# A minibinder against a bacterial VapC toxin

## The starting design

The target was a bacterial VapC family toxin from a type II toxin-antitoxin system, and the binder was a helical miniprotein of 72 residues.

Target sequence: MKPVVVVDASVAIKWFVSESPDDGDTEEALDLLRAYRDDRLEFYQPPIWRAEVLAVLSRIVPDKVEQHTWKLLAFDYNEASGSALYLRAVQLSIQLGHHLFDTIYHASALSHPSATLITADEKFRIKAESLGRVLSLKRWREIYS

Starting design: NNFYRAILRALRPIIRPLKARLMNYIVEGKDIDKPEYVAILERYEQVMAERARVAAIAGIDLPEFDAEEDAQ

In silico complex, binder last:
């Protein structure tokens, strides 16, 4: 069975920004993208994912963001939706003391039978760890275990 | 088959390799402005605009159309 992952903006940004000070995580993010390209995993994303990624790219690489918009639009994925998604995201935000715009990614993974959130945000990962369905970008390959 | 649905179906094998080449571009050449990658992006934009135009003329919901085609 092919794994399903949710990726947040902390991961996706690494695909487009080539001069990251932390190049170690960049290679892990690119390897994750290669797995998607090679059909070894699928993406499952909340509705706001493209908008959040593009909002960040608009600030840091405004001269490239139109190109990146077309690249991001070329991604195929199923979309998390429905009232249960938002109610769970709110519940997680209160429970973890964390931003709703971040907890919606975890809620997206939890709303799927088997999806795992991959995040480069270690503060969020640590808060969410005991609830399951979340892995650090450095350990993303553990979805195959 | 509806004439416009046949056009949309014929665009799918054109779009699929362009998407694959774009994914390779992202993986291999972040921020590289090679002429061939620029041409791929321009071609993709053109084909996707034509796809949207055809769907709009025919009143076809593209997510629904793609789901039907993927199921076959």
């Amino acid at each position: 069975m092919k794994p399903v992952v949710v990726v947040d903006a902390s991961v996706a940004i690494k695909w487009f920004v080539s001069e990251s000070p932390d190049d170690g995580d960049t290679e892990e993010a690119l390897d994750l993208l290669r797995a998607y390209r090679d059909d070894r995993l699928e993406f499952y994303q909340p509705p706001i994912w493209r908008a959040e990624v593009l909002a960040v790219l608009s600030r840091i690489v405004p001269d490239k963001v139109e190109q990146h918009t077309w690249k991001l639009l070329a991604f195929d994925y199923n979309e998390a939706s429905g009232s249960a998604l938002y109610l769970r995201a709110v519940q997680l935000s209160i429970q973890l003391g964390h931003h709703l715009f971040d907890t919606i990614y975890h809620a997206s993974a939890l709303s799927h039978p088997s999806a795992t959130l991959i995040t480069a945000d270690e503060k969020f990962r640590i808060k969410a760890e005991s609830l399951g369905r979340v892995l650090s970008l450095k350990r993303w390959r553990e979805i195959y275990s | 088959n509806n004439f416009y649905r046949a056009i949309l179906r014929a665009l799918r094998p054109i779009i699929r390799p362009l998407k694959a080449r774009l994914m390779n571009y992202i993986v291999e050449g972040k921020d590289i402005d090679k002429p061939e990658y620029v041409a791929i992006l321009e071609r993709y934009e053109q084909v996707m605009a034509e796809r949207a135009r055809v769907a709009a003329i025919a009143g076809i919901d593209l997510p629904e159309f793609d789901a039907e085609e993927d199921a076959q």

All structures and outcomes below were computed, and none was tested experimentally.

Helix 1 of the binder laid M23, I26 and V27 across a surface formed by target L33, R34, Y36, R37, K71, A74 and F75. Binder K19 formed a salt bridge with target D76, and binder N24 a hydrogen bond with target R37. From helix 2, L41, Y44 and E45 met the target around Q67, W70 and A74. Each variant was made from, and compared with, the best design at the time, called the reference.

## Helix 1 and the adjoining loop

Mutating D to Q at position 31 made no appreciable difference to predicted complex formation. This loop aspartate had only grazed target F16 and H68, and the neutral glutamine found no lasting partner, so there was apparently little to lose. The starting design remained the reference.

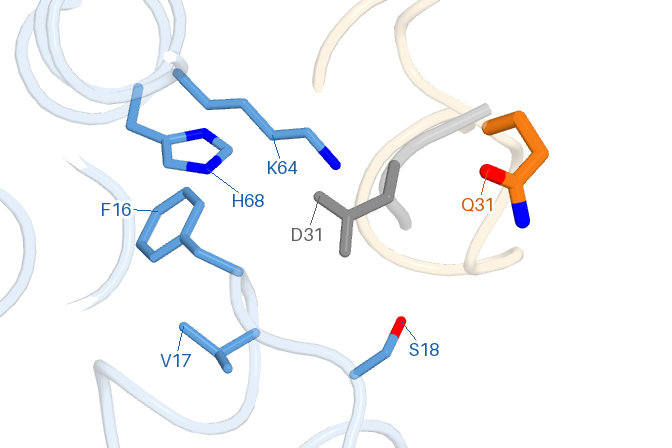
D to Q at position 31 near target F16 and H68, with the old side chain in gray, the new one in orange and target residues in blue. Only one of the repeated predictions is pictured each time, with dashes for its possible hydrogen bonds; the discussion ignores those that don't recur across predictions.

With I to P at position 26, predicted affinity decreased. The isoleucine had rested against target L33 and K71, whereas the variant could not be placed reliably on the target. Proline offers less hydrophobic reach and lacks the backbone NH that a helix needs, and either could have mattered.

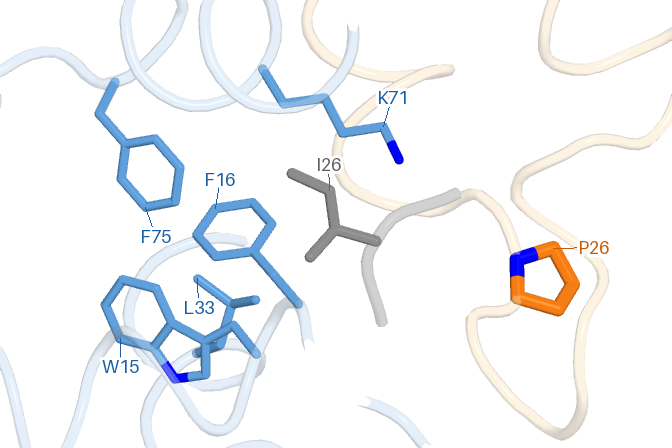
I to P at position 26, with target F16, L33, K71 and F75.

Combining I to P at position 26, K to R at position 30 and M to R at position 48 was a loss for modelled binding, with no dependable docking. Binder K30 had lacked a stable contact, and binder M48 had only brushed target W70. Because the proline was unfavorable alone, the arginines could not be judged.

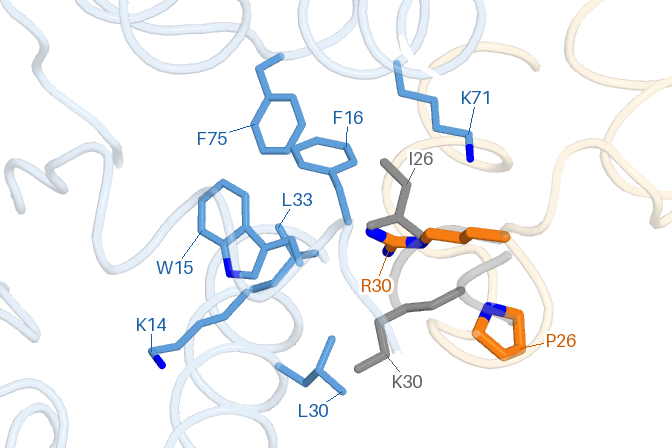
I to P at position 26 and K to R at position 30, with target F16, L30, L33 and K71.

The V to N mutation at position 27 fared worse in predicted binding and left the binding mode uncertain. Valine had covered target L33 and R34. An amide would be a poor match for a leucine and for the hydrocarbon stem of an arginine.

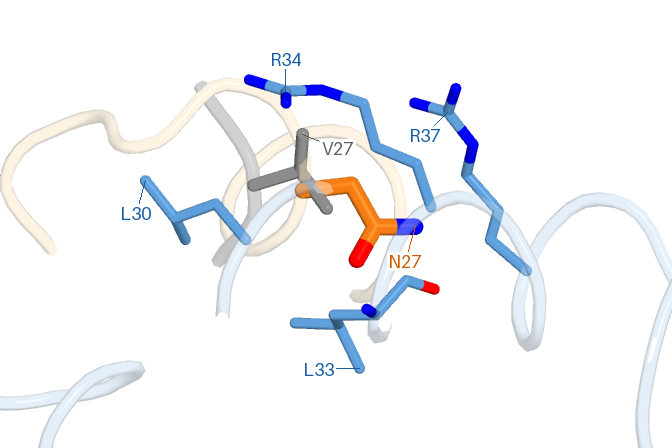
V to N at position 27, with target L33, R34 and R37.

## Helix 3

On the prediction, P to A at position 63 would leave binding about the same. Neither residue engaged the target steadily, consistent with a site outside the interface. The mutation was not retained.

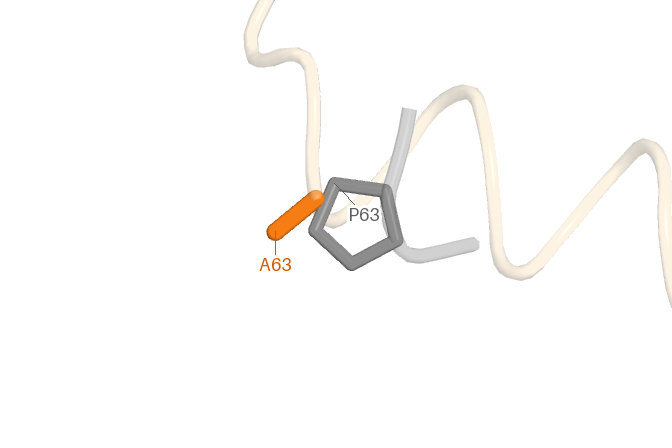
P to A at position 63, with no target residue near enough to be drawn.

## The contact faces of helices 1 and 2

Together, M to D at position 23, I to Y at position 26 and E to V at position 45 impaired predicted complex formation, and no clear arrangement emerged. Binder M23 had nestled among target Y36, R37, A74 and F75, where a short, charged aspartate would probably be costly to bury. The variant also enlarged residue 26 and removed the hydrogen bond from binder E45 to target W70, so no single cause could be assigned.

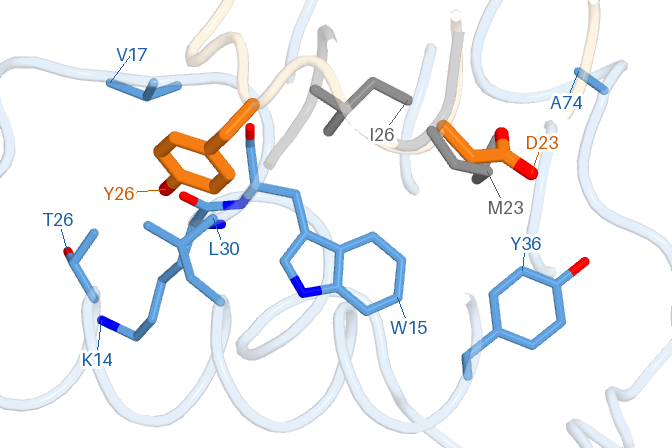
I to Y at position 26 and M to D at position 23, with target W15, L30, Y36 and A74.

For the variant carrying K to E at position 19, Y to W at position 25 and L to S at position 41, computed affinity fell and the placement was unreliable. Glutamate replaced the lysine that had paired with target D76, and serine shortened a side chain that had leaned on target Q67. Binder Y25 had held no persistent contact. Repulsion and lost packing were both plausible, but were not separated.

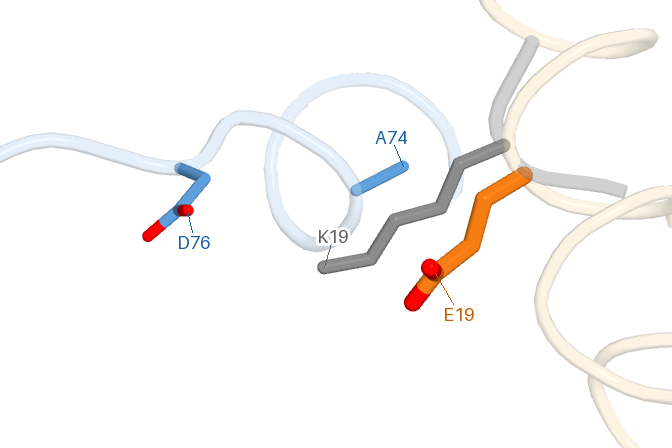
K to E at position 19, with target A74 and D76.

Taken alone, I to Y at position 26 was a loss for predicted binding, without a trustworthy docked structure. The space beside target L33 and K71 may have been too tight for a rigid ring and its hydroxyl. Along with the proline result, this suggested a preference for a compact, branched aliphatic residue.

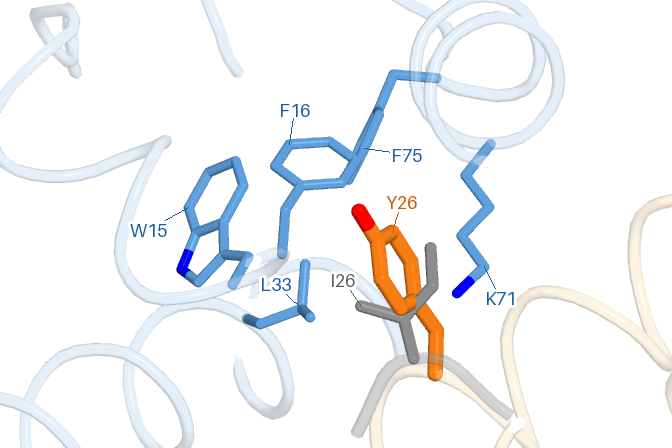
I to Y at position 26, with target W15, F16, L33, K71 and F75.

The V to D mutation at position 27 also trailed the reference in modelled binding. Although target R34 and R37 were nearby, the acid yielded no well-defined complex. As with asparagine, the likely cost was losing nonpolar cover over target L33.

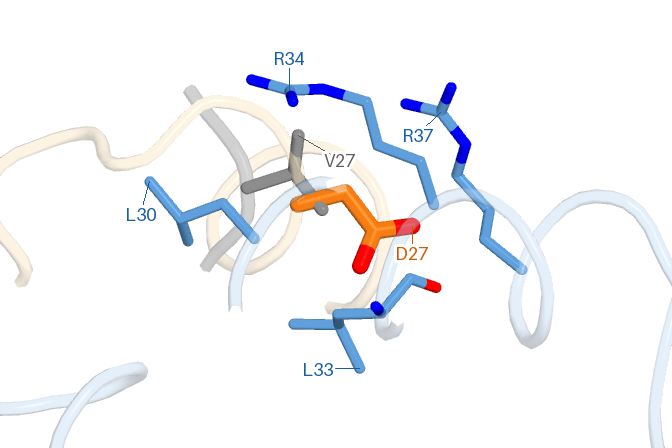
V to D at position 27, with target L33, R34 and R37.

According to the model, N to I at position 24 would weaken binding, and the binder's position became uncertain. Asparagine had hydrogen-bonded to target R37, which an isoleucine side chain cannot do. This site therefore seemed to need a polar group despite its hydrophobic neighbors.

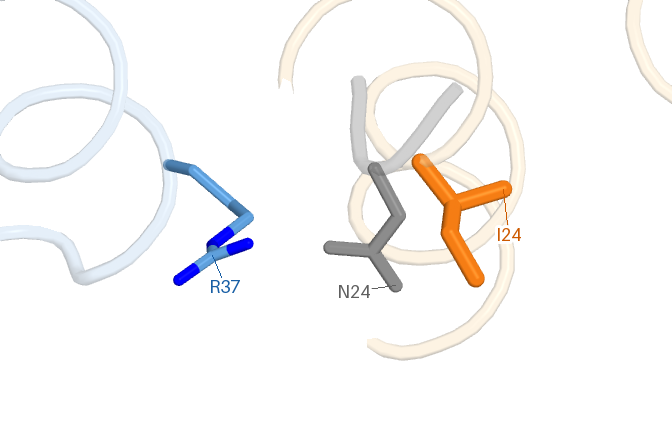
N to I at position 24, with target R37.

Mutating M to P at position 23 hindered predicted complex formation and gave no convincing fit. Proline could hardly reproduce the reach of methionine toward target Y36, R37, A74 and F75, and it may also have distorted helix 1. The starting design was still the reference.

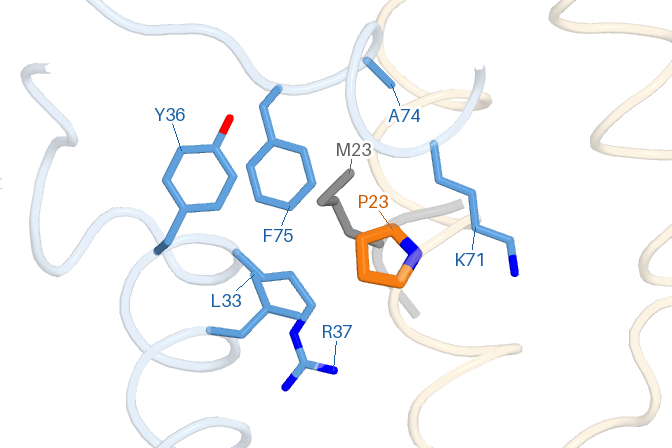
M to P at position 23, with target Y36, R37, A74 and F75.

With M to Y at position 48, predicted affinity increased. Where methionine had scarcely reached target W70, tyrosine packed against both W70 and L73, and binder I32 gained contact with target Q67. The broad ring probably covered this hydrophobic patch more fully. This variant became the reference.

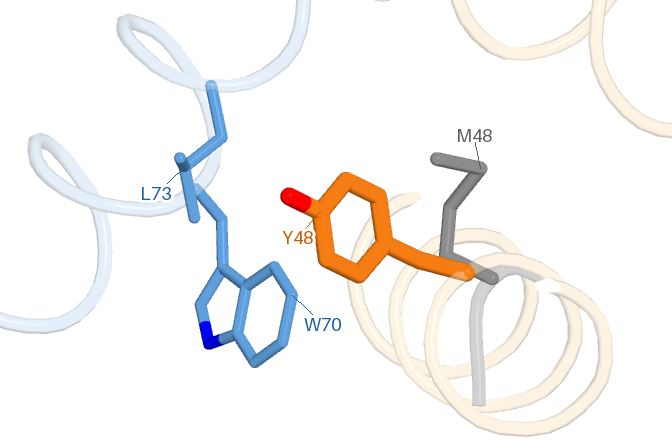
M to Y at position 48, with target W70 and L73.

The combination of V to A at position 27, I to L at position 32 and L to A at position 41 was a loss for computed binding, with no settled orientation. In the reference, binder V27 had touched target L33, R34 and R37, binder I32 had touched target K64 and Q67, and binder L41 had touched target Q67. Trimming or reshaping these side chains presumably loosened the packing, though their individual shares were unknown.

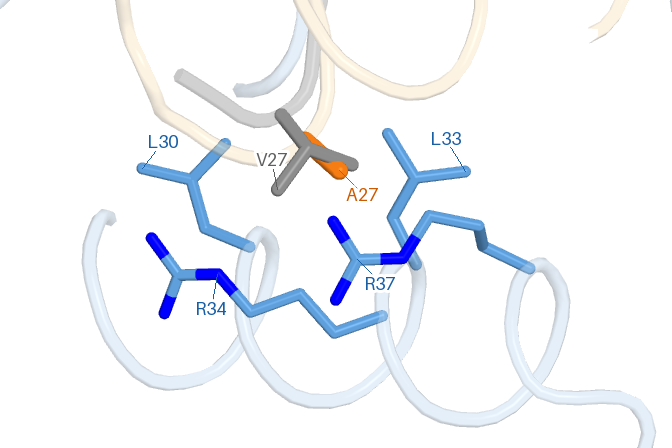
V to A at position 27, with target L33, R34 and R37.

The K to D mutation at position 19 fared far worse in predicted binding, and no credible complex was obtained. Lysine had lain against target A74 and formed a salt bridge with target D76. Aspartate would shorten that reach and set acid against acid, which may also have affected the earlier glutamate variant.

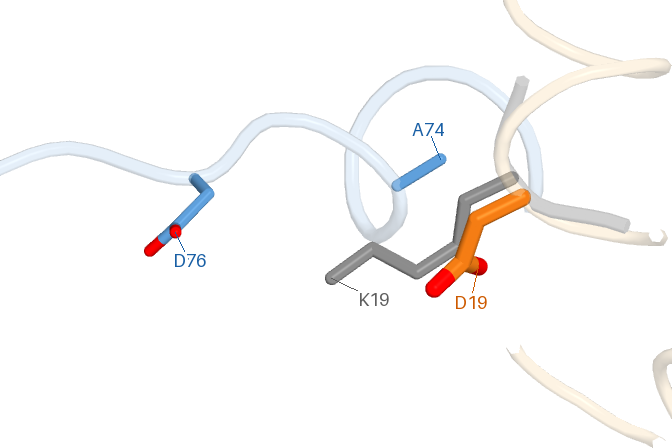
K to D at position 19, with target A74 and D76.

On the prediction, E to D at position 45 would make binding much stronger. Glutamate had packed against and hydrogen-bonded to target W70, whereas the shorter aspartate kept no regular contact, and the binder shifted on the target. Binder K19 left target A74 and D76 to pack against target Y36 and hydrogen-bond to its backbone. Binder R16 gained a salt bridge with target D39, while binder Y37 lost its packing on target K71.

The contacts of the aspartate itself did not explain the gain. One interpretation is that the longer glutamate had held the binder in a less favorable position. This variant became the reference.

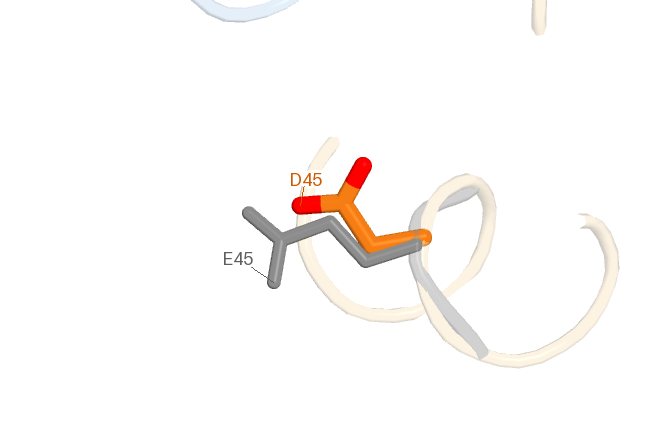
E to D at position 45, with no target residue near enough to be drawn.

Mutating I to V at position 26 had little consequence for predicted complex formation. In the shifted arrangement, isoleucine had reached target W15, F16, L33, K71 and F75, and valine kept all but W15. Binder L41 also lost contact with target L73. Unlike proline or tyrosine, valine apparently preserved enough of the branched shape, but the reference kept isoleucine.

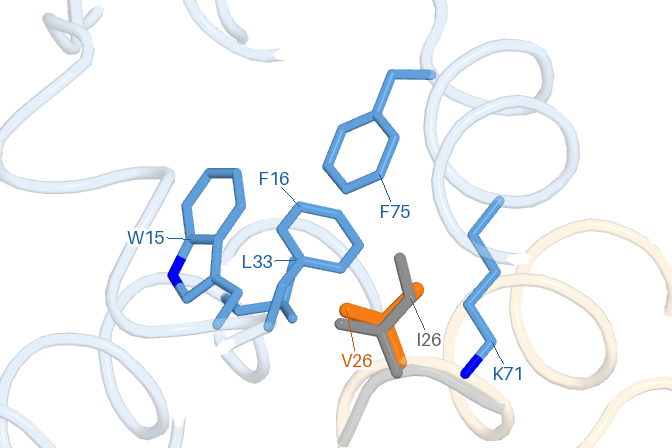
I to V at position 26, with target W15, F16, L33, K71 and F75.

For the variant carrying P to A at position 13, Y to F at position 37 and A to R at position 52, predicted affinity rose. Binder Y37 had packed on target W70 and hydrogen-bonded to its backbone, whereas phenylalanine gave up that bond and lay against target W70, K71 and A74. Positions 13 and 52 had no sustained contact before or after.

Elsewhere, binder D31 and Y48 gained hydrogen bonds to target Q67 and D76, respectively. Binder Y25 lost a backbone hydrogen bond with target K71, and binder R12 came close to the similarly charged target K2. Broader ring packing may have helped, as may removing a proline from helix 1, but no mutation was isolated. All three were carried forward.

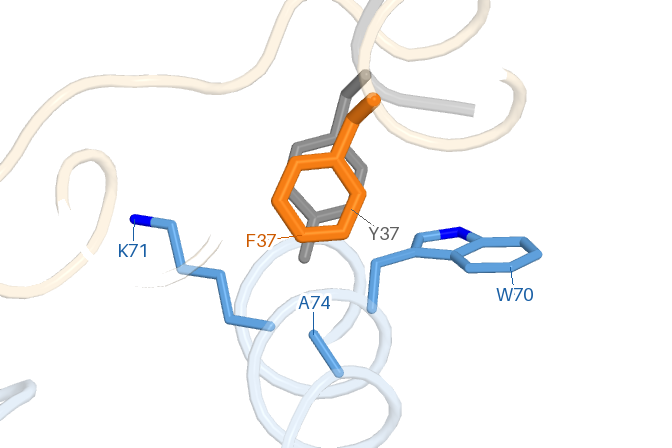
Y to F at position 37, with target W70, K71 and A74.

## The interface as a whole

The best design combined P to A at position 13, Y to F at position 37, E to D at position 45, M to Y at position 48 and A to R at position 52. Its predicted binding was far better than that of the starting design, and its interface was modelled with confidence.

Final design: NNFYRAILRALRAIIRPLKARLMNYIVEGKDIDKPEFVAILERYDQVYAERRRVAAIAGIDLPEFDAEEDAQ

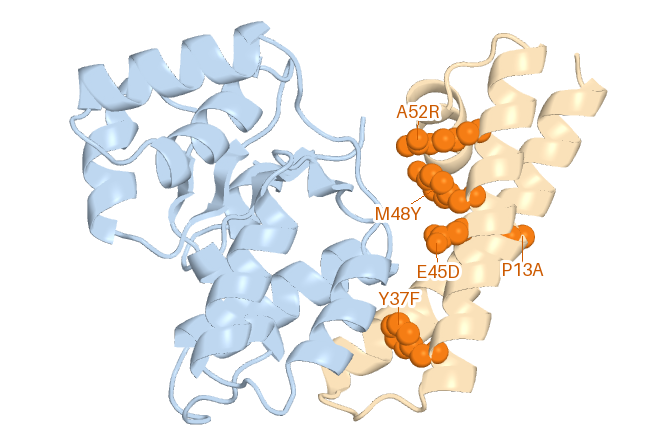
The final complex, with the target in pale blue, the binder in pale orange and side chains that differ from the start as orange spheres.

On helix 1, the predictions favored a hydrophobic ridge with polar edges. The ridge comprised a long methionine at position 23 among target Y36, R37, A74 and F75, isoleucine or valine at 26 by target F16, L33, K71 and F75, and valine at 27 over target L33 and R34. At its edges, binder N24 hydrogen-bonded to target R37, and binder R16 and K19 both ended in salt bridges with target D39.

Along the loop and helix 2, the favored design covered target W70 with nonpolar I32, F37, V38 and L41, while binder K34 paired with target E66. Binder Y44 and Y48 finally packed against and hydrogen-bonded to target D76. Position 48 did better with tyrosine than methionine, and position 45 with aspartate than glutamate, even at the cost of a direct contact.

The predictions argued against proline at binder positions 23 and 26, tyrosine at 26, asparagine or aspartate at 27, isoleucine at 24 and an acid at 19.